# Nanobody substitutions against the urease accessory protein UreE

Target, UreE from Gammaproteobacteria: MIKFTHLVHHHHDEHHHNEEHAHNATELTICLTMQERTKSRLKVMLSDGSEAGLFLPRGTVLKEHDIVESDDGVQAMITAAEETVSTVYSDDLLLLAKACYHLGNRHVPLQVEAGWCRYLHDHVLDDMVQRLGLNVKVEQAKYQPEPGAYGGSSAGSHDGHHH

Starting nanobody: QVQLVESGGGLVQSGDSLRLSCTASGRDFSEMDPGWYRQAPGKRRELVADINSEGLTDYADSVKGRFTISRDNTKDTVYLQMNSLKPEDTAVYYCNAYNDWYRLDYWGKGTQVTVSS

Predicted starting complex, target first:
Amino acid sequence: MIKFTHLVHHHHDEHHHNEEHAHNATELTICLTMQERTKSRLKVMLSDGSEAGLFLPRGTVLKEHDIVESDDGVQAMITAAEETVSTVYSDDLLLLAKACYHLGNRHVPLQVEAGWCRYLHDHVLDDMVQRLGLNVKVEQAKYQPEPGAYGGSSAGSHDGHHH
Amino acid sequence: QVQLVESGGGLVQSGDSLRLSCTASGRDFSEMDPGWYRQAPGKRRELVADINSEGLTDYADSVKGRFTISRDNTKDTVYLQMNSLKPEDTAVYYCNAYNDWYRLDYWGKGTQVTVSS
Repeated sequence: MIKFTHLVHHHHDEHHHNEEHAHNATELTICLTMQERTKSRLKVMLSDGSEAGLFLPRGTVLKEHDIVESDDGVQAMITAAEETVSTVYSDDLLLLAKACYHLGNRHVPLQVEAGWCRYLHDHVLDDMVQRLGLNVKVEQAKYQPEPGAYGGSSAGSHDGHHH
Repeated sequence: QVQLVESGGGLVQSGDSLRLSCTASGRDFSEMDPGWYRQAPGKRRELVADINSEGLTDYADSVKGRFTISRDNTKDTVYLQMNSLKPEDTAVYYCNAYNDWYRLDYWGKGTQVTVSS
């Protein structure tokens, strides 16, 4: 089982002298949900059907197109899995802002974009949003909530912190 | 809120075995990634072993083949079986539990393990 231990730090470099290495990185992928992209220890399936493991430093959050690498130099690119989400499109910017406020007040991890927002599908949340006068589309889509919605600010590095 | 209580430390001779236990109180232990860290005098705290919610394990190179981490979610407990103990294993051993989504961790107060030559 391949063990991916670190991210490859990507800079704007076409200065790679090993085209085979770069080609290998683009051939293997790991498709992960948003929650899976937050995990530092996870058994995963590579695009070739083989099993591998993530053994990343704690606190690592993977982004789509990040490259993970094993100690042996095997690389894989992260892709975002489609998940069952609720997407709210609205030209009424005030109403959309109100929906985002109420979802945020319930601590819902929320993706916020110009003219729409998205959260993991939940009947109770969908009902709330519909009562505000908005339409909710349940669909399969990639999901990337606002960074502060997961991982929180500084979890504390010592004893005695309290929720 | 999670509280962690370690037990099983003590004084043993080189070559002996010892089993540490860490019991969690609170909620969501089965969804956390518990682990064991150790700190020898004058040194920084270092990872010994961890185990994720599905049983995937990782070990420090210095303990591979000698130490085994395991968990029992029905008892909210994580164990460290330490075989073939060496004086270099002497340290305070701390239980830790980590939630990846919230990036929050909890620490026990530690248990002393002393290995005499």

Numbering runs sequentially along each chain, with no antibody scheme. All structures and outcomes are computed, and none has been confirmed by experiment.

The site spans the target's helical Q35 and T38, strand residues R41 to K43 and F55, and loop residues including R58, G59 and Y150. The binder's CDR2 lies against R41 and its neighbours, while CDR3 runs from R58 toward the helix. The starting nanobody is the first lead.

## D58E and R103G

Binder D58 in CDR2 forms salt bridges with target K3 and R41 and touches F55. R103 in CDR3 lies against target G59 and hydrogen-bonds to its backbone. The mutant is predicted to bind far worse, with no reliable placement on the target. Glutamate keeps the charge but lengthens the reach, and glycine removes a side chain, so either could be responsible.

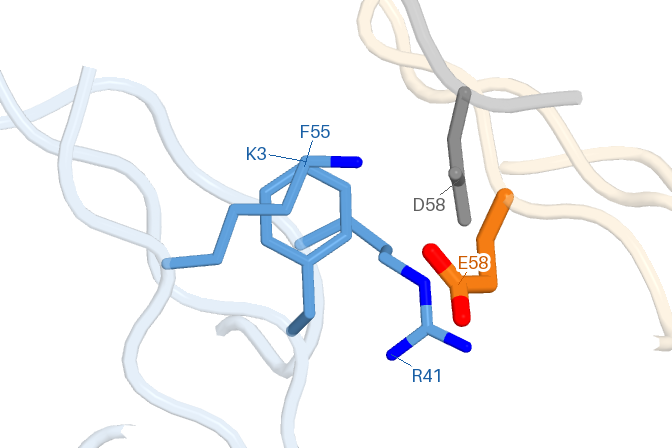
D58E beside target K3, R41 and F55, with the old side chain gray, the new one orange and target residues blue. Each close-up shows one of several predicted models, with close polar atoms joined by dashes; the text follows the consensus of the predictions, so the two can differ.

## N52P, Y102F and L104F

Binder N52 rests on target R41 and hydrogen-bonds to its backbone. Y102 grazes target G151, G152 and A155, and L104 has no lasting contact. Predicted binding falls sharply, and the pose becomes uncertain. Proline cannot donate a hydrogen bond and may distort CDR2, though the phenylalanines could also contribute.

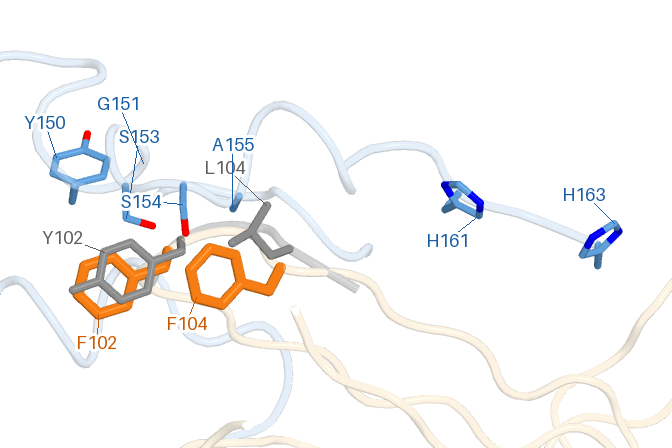
Y102F and L104F near target Y150, G151, A155 and H161.

## Y98D and Y106T

Binder Y98 lies on target R58 and hydrogen-bonds to the G59 backbone, while Y106 makes no stable contact. The pair is predicted to bind much worse, and no convincing complex forms. Aspartate complements arginine in charge but is probably too short to replace these contacts.

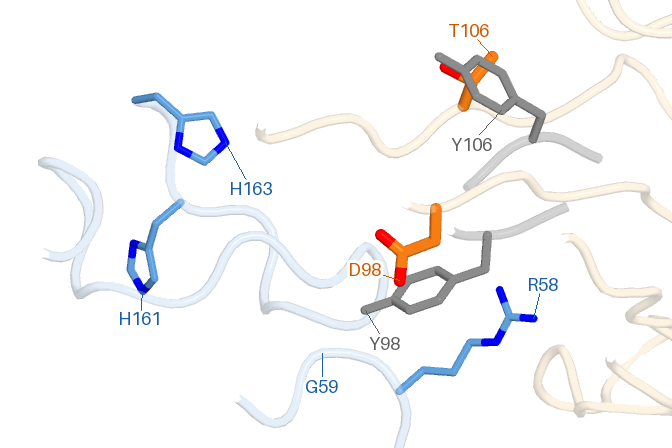
Y98D and Y106T with target R58, G59, H161 and H163.

## L56A, Y98S and R103P

Binder L56 sits against target R41, L42, K43 and F55. Y98 touches R58, and both it and R103 bond to the G59 backbone. A large loss of binding is predicted, with no dependable pose. Contact surface shrinks in both CDRs and proline constrains CDR3, so the cause cannot be narrowed down.

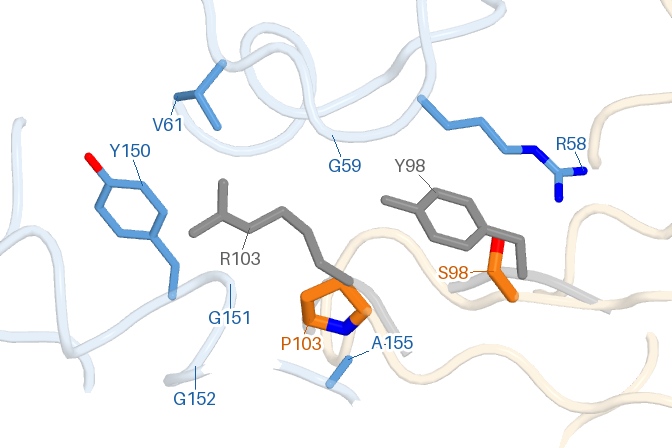
R103P and Y98S, overlaid on the lead's pose, near target R58, G59 and Y150.

## N52A, D100E and R103G

Binder N52 bonds to the target R41 backbone, and R103 to that of G59. D100 touches target T38 and K39 and hydrogen-bonds to S40. This mutant is predicted to bind far worse and cannot be placed with confidence. Removing polar side chains while lengthening another plausibly disrupts the hydrogen bonding along the site.

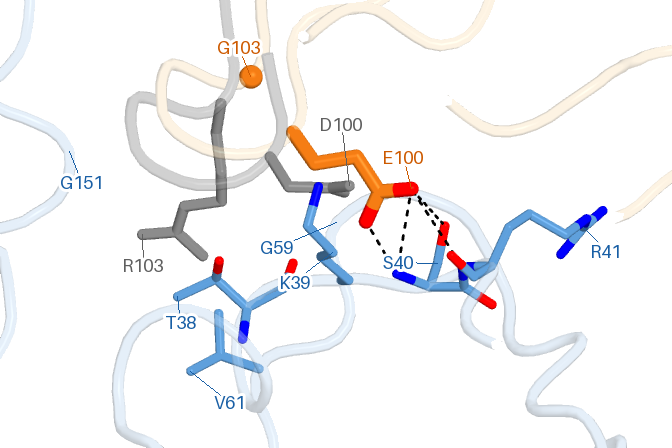
D100E and R103G near target T38, K39, S40 and G59.

## N52S, R103L and L104V

Binder N52 and R103 hold the target backbone at R41 and G59, and L104 has no regular partner. The prediction is for worse binding. In a shifted pose, S52 only brushes target R41, L103 settles against V61 and Y150, and V104 grazes H161. The new hydrophobic contacts seem not to repay the lost hydrogen bonds.

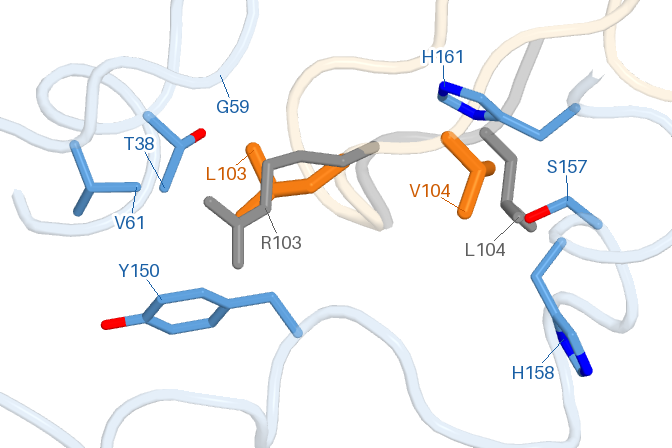
R103L and L104V near target G59, V61, Y150 and H161.

## D33L and D105E

Binder D33 in CDR1 hydrogen-bonds through its backbone to target R58, and D105 in CDR3 has no consistent contact. The mutant is predicted to bind far better and becomes the current lead, carrying both substitutions forward. L33 packs against target R41, as binder D50 now does too, and E105 forms a salt bridge with target R58. Leucine probably suits the hydrocarbon stretch of one arginine, while the longer acid reaches the charged tip of the other. Their separate shares are unknown.

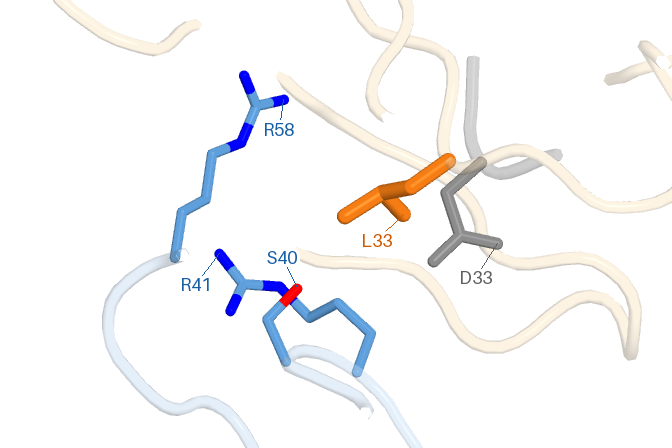
D33L beside target S40, R41 and R58.

## L33E and R103Y

Binder L33 contacts target R41, and R103 in the current lead touches and hydrogen-bonds to the backbone at target G59 and G151. Binding is predicted to be much worse, and no trustworthy pose emerges. Glutamate may sacrifice hydrophobic packing on R41, and a rigid tyrosine may fit poorly between the glycines.

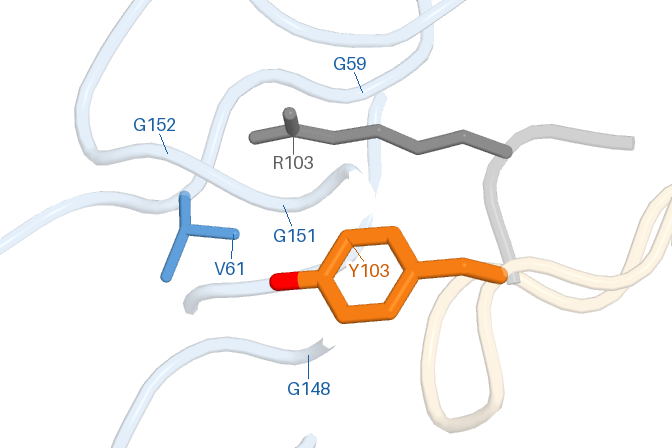
R103Y near target G59, V61, G148 and G151.

## R27S, D58Y and D100N

Binder R27 has no steady partner. D58 pairs with target K3 and R41 and touches F55, while D100 lies against K39 and S40, hydrogen-bonding to the latter. Predicted to bind better, this mutant becomes the current lead with all three substitutions.

The pose shifts. Y58 gives up the salt bridges and packs on target R41 and F55. N100 bonds to the backbone of T38 and T60 and touches T38 and G59, while S27 stays out of contact. Binder E54 gains the target K43 backbone, and R103 trades G59 for G148. An aromatic ring may suit the R41 and F55 surface, and an amide, unlike a carboxylate, can donate to backbone carbonyls. No substitution is isolated here.

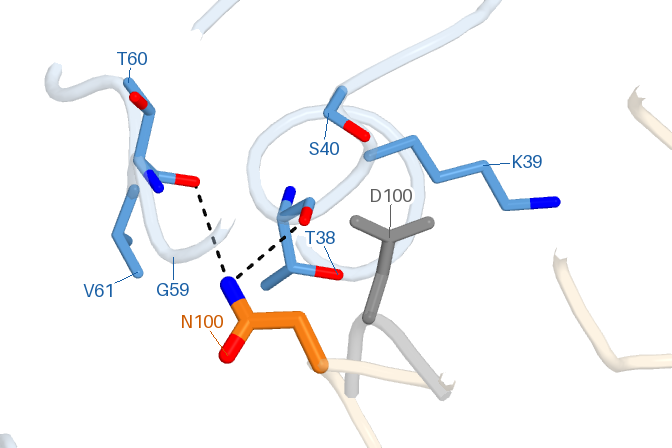
D100N among target T38, K39, S40, G59 and T60.

## Y98Q, W101L and Y102H

Binder Y98 contacts target R58 and G59, and Y102 rests on G151. W101 covers target M34, Q35, T38, P109 and Y150 and shares a backbone hydrogen bond with G151. Predicted binding is essentially unchanged, so the current lead stays.

Q98 keeps the tyrosine's contacts, L101 retains only the helix residues, and H102 skims target Y150. The pose moves, bringing binder L33 and L47 onto target R58, while E54 loses K43 and R103 loses its bond to G148. Gains and losses may cancel. Glutamine appears long and polar enough to stand in at 98.

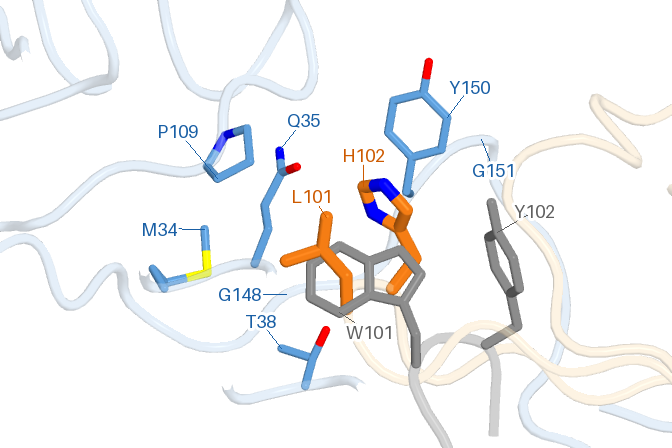
W101L and Y102H near target M34, Q35, T38, P109 and Y150.

## D50E and Y98F

Binder D50 packs against target R41 and forms a salt bridge with it, and Y98 lies on R58 while bonding to the G59 backbone. The mutant is predicted to bind far worse. E50 pairs with both target R41 and R58, and F98 touches R58 and G59 without the hydrogen bond. As the pose shifts, binder N100 and W101 gain contacts, but N52 loses its packing on R41 and E54 loses K43. The missing hydroxyl or a displaced CDR2 may outweigh the added salt bridge.

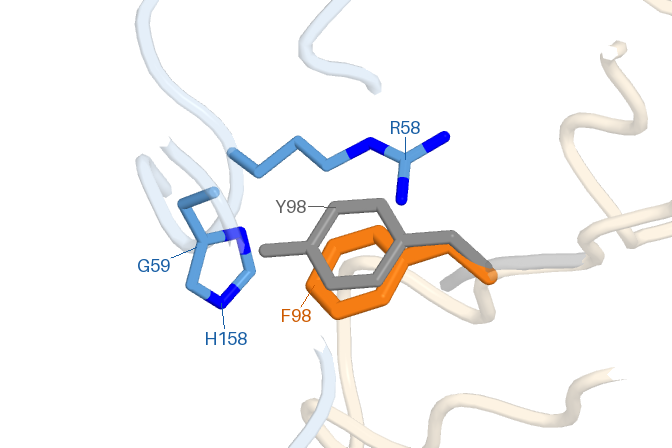
Y98F near target R58, G59 and H158, with the lead overlaid on the mutant's pose.

## N96L and L104P

Binder N96 hydrogen-bonds to target R58, and L104 now lies against G156 and S157. Predicted binding drops steeply, leaving no credible pose. Leucine cannot replace the polar contact, and proline may bend CDR3 out of shape.

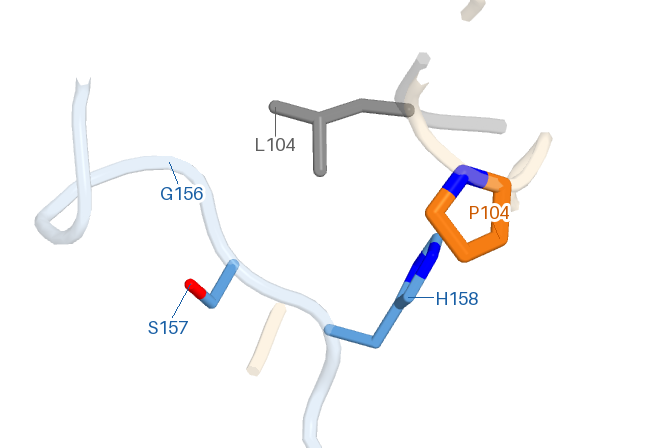
L104P, overlaid on the lead's pose, beside target G156, S157 and H158.

## L33M, Y58M and E105T

Binder L33 and Y58 both press on target R41, Y58 also meets F55, and E105 pairs with R58. Much worse binding is predicted, without a settled pose. Threonine cannot form the salt bridge, and flexible methionines may enclose R41 less well.

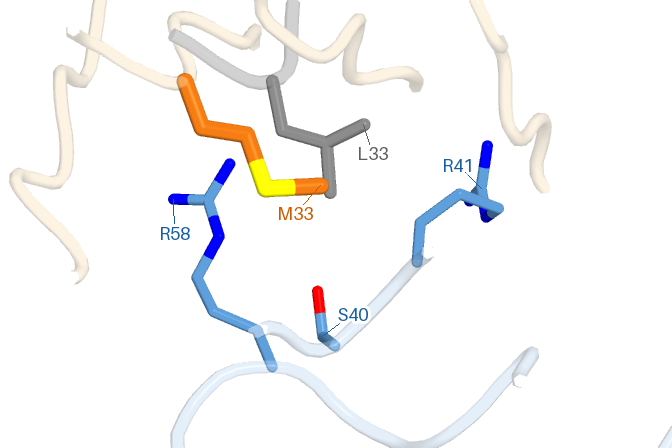
L33M beside target S40, R41 and R58.

## L33Y, Y98N and R103M

Binder L33 touches target R41, Y98 contacts R58 and G59, and R103 bonds to the G148 backbone. The combination is predicted to bind far worse, and its placement is unresolved. Tyrosine may crowd R41, asparagine may fall short where glutamine reaches, and methionine lacks arginine's hydrogen-bond donors.

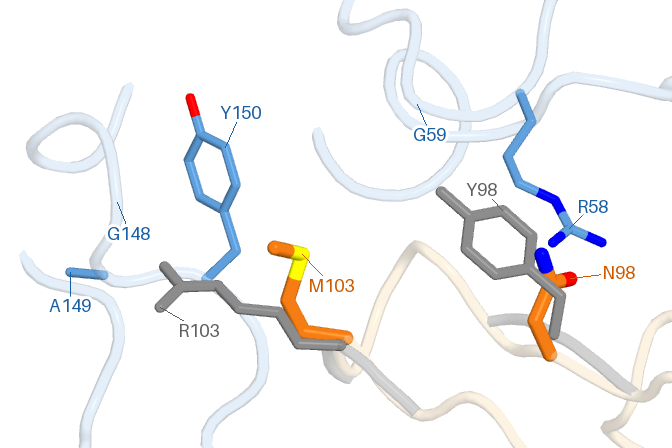
R103M and Y98N, overlaid on the lead's pose, near target R58, G59 and G148.

## L56G, Y102V and L104Y

Binder L56 covers target R41 to K43 and F55, Y102 touches G151, and L104 meets G156 and S157. The predicted loss of binding is large, and no pose is well supported. Glycine strips away the packing at 56, a plausible cause, although CDR3 changes too.

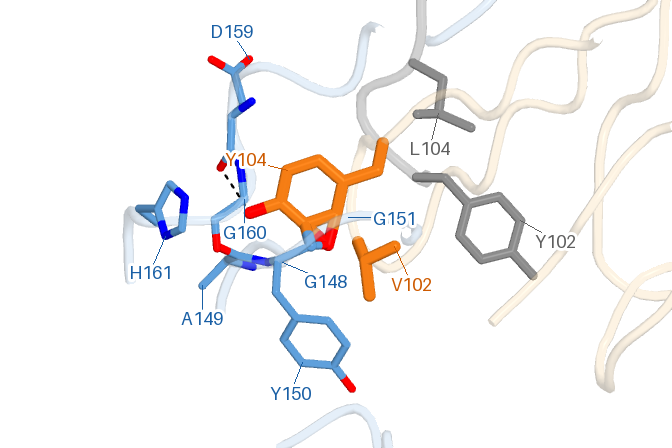
L104Y and Y102V near target G148, Y150, G151 and H161.

## L56V, Y102Q and L104F

Binder L56 lies against target R41 to K43 and F55, with Y102 at G151 and L104 at G156 and S157. This mutant is also predicted to bind far worse, with no clear docking position. Valine may be too short for the patch, but the CDR3 substitutions prevent a firm assignment.

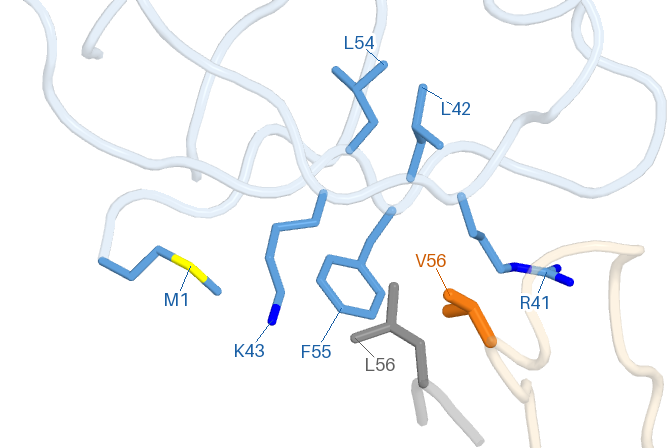
L56V beside target R41, L42, K43 and F55.

## The resulting design

The best design carries R27S, D33L, D58Y, D100N and D105E. It is predicted to bind far better than the start, and its interface is modelled with confidence.

Its sequence: QVQLVESGGGLVQSGDSLRLSCTASGSDFSEMLPGWYRQAPGKRRELVADINSEGLTYYADSVKGRFTISRDNTKDTVYLQMNSLKPEDTAVYYCNAYNNWYRLEYWGKGTQVTVSS

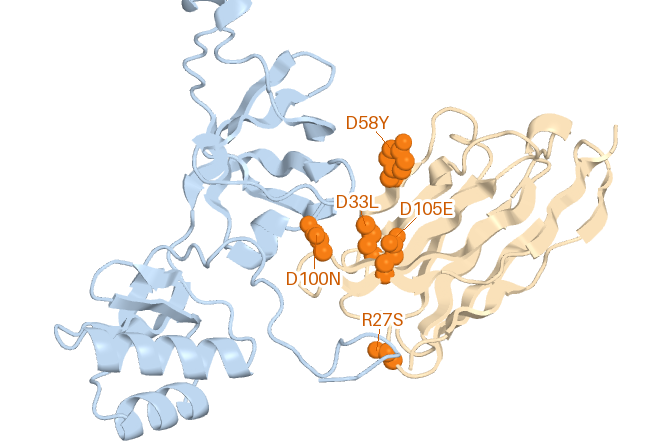
The final complex, with the target pale blue, the binder pale orange and side chains that differ from the start as orange spheres.

## What this target wants from a binder

The predictions favor surrounding two target arginines with both packing and polar partners. At target R41, they favor binder L33, L56 and aromatic Y58 for packing, with the latter two also covering F55, alongside the short acid D50 and the amide N52. At target R58, they favor hydrogen bonds from Y37 and N96, a long acid at 105, and a long polar residue at 98 that also reaches the G59 backbone, either tyrosine or, in one combination, glutamine.

Elsewhere, the favored design uses asparagine at 100, arginine at 103 and glutamate at 54 to bond to exposed target backbone. A hydrophobic residue at 101 covers the helix, where leucine is tolerated in place of tryptophan alongside other changes.

The predictions disfavor mutants that shrink L56, put a short side chain or phenylalanine at 98, replace N52, N96 or R103, or introduce proline into these loops. Extra salt bridges do not by themselves signal better predicted binding. Because every mutant combines substitutions, these preferences at single positions remain inferences.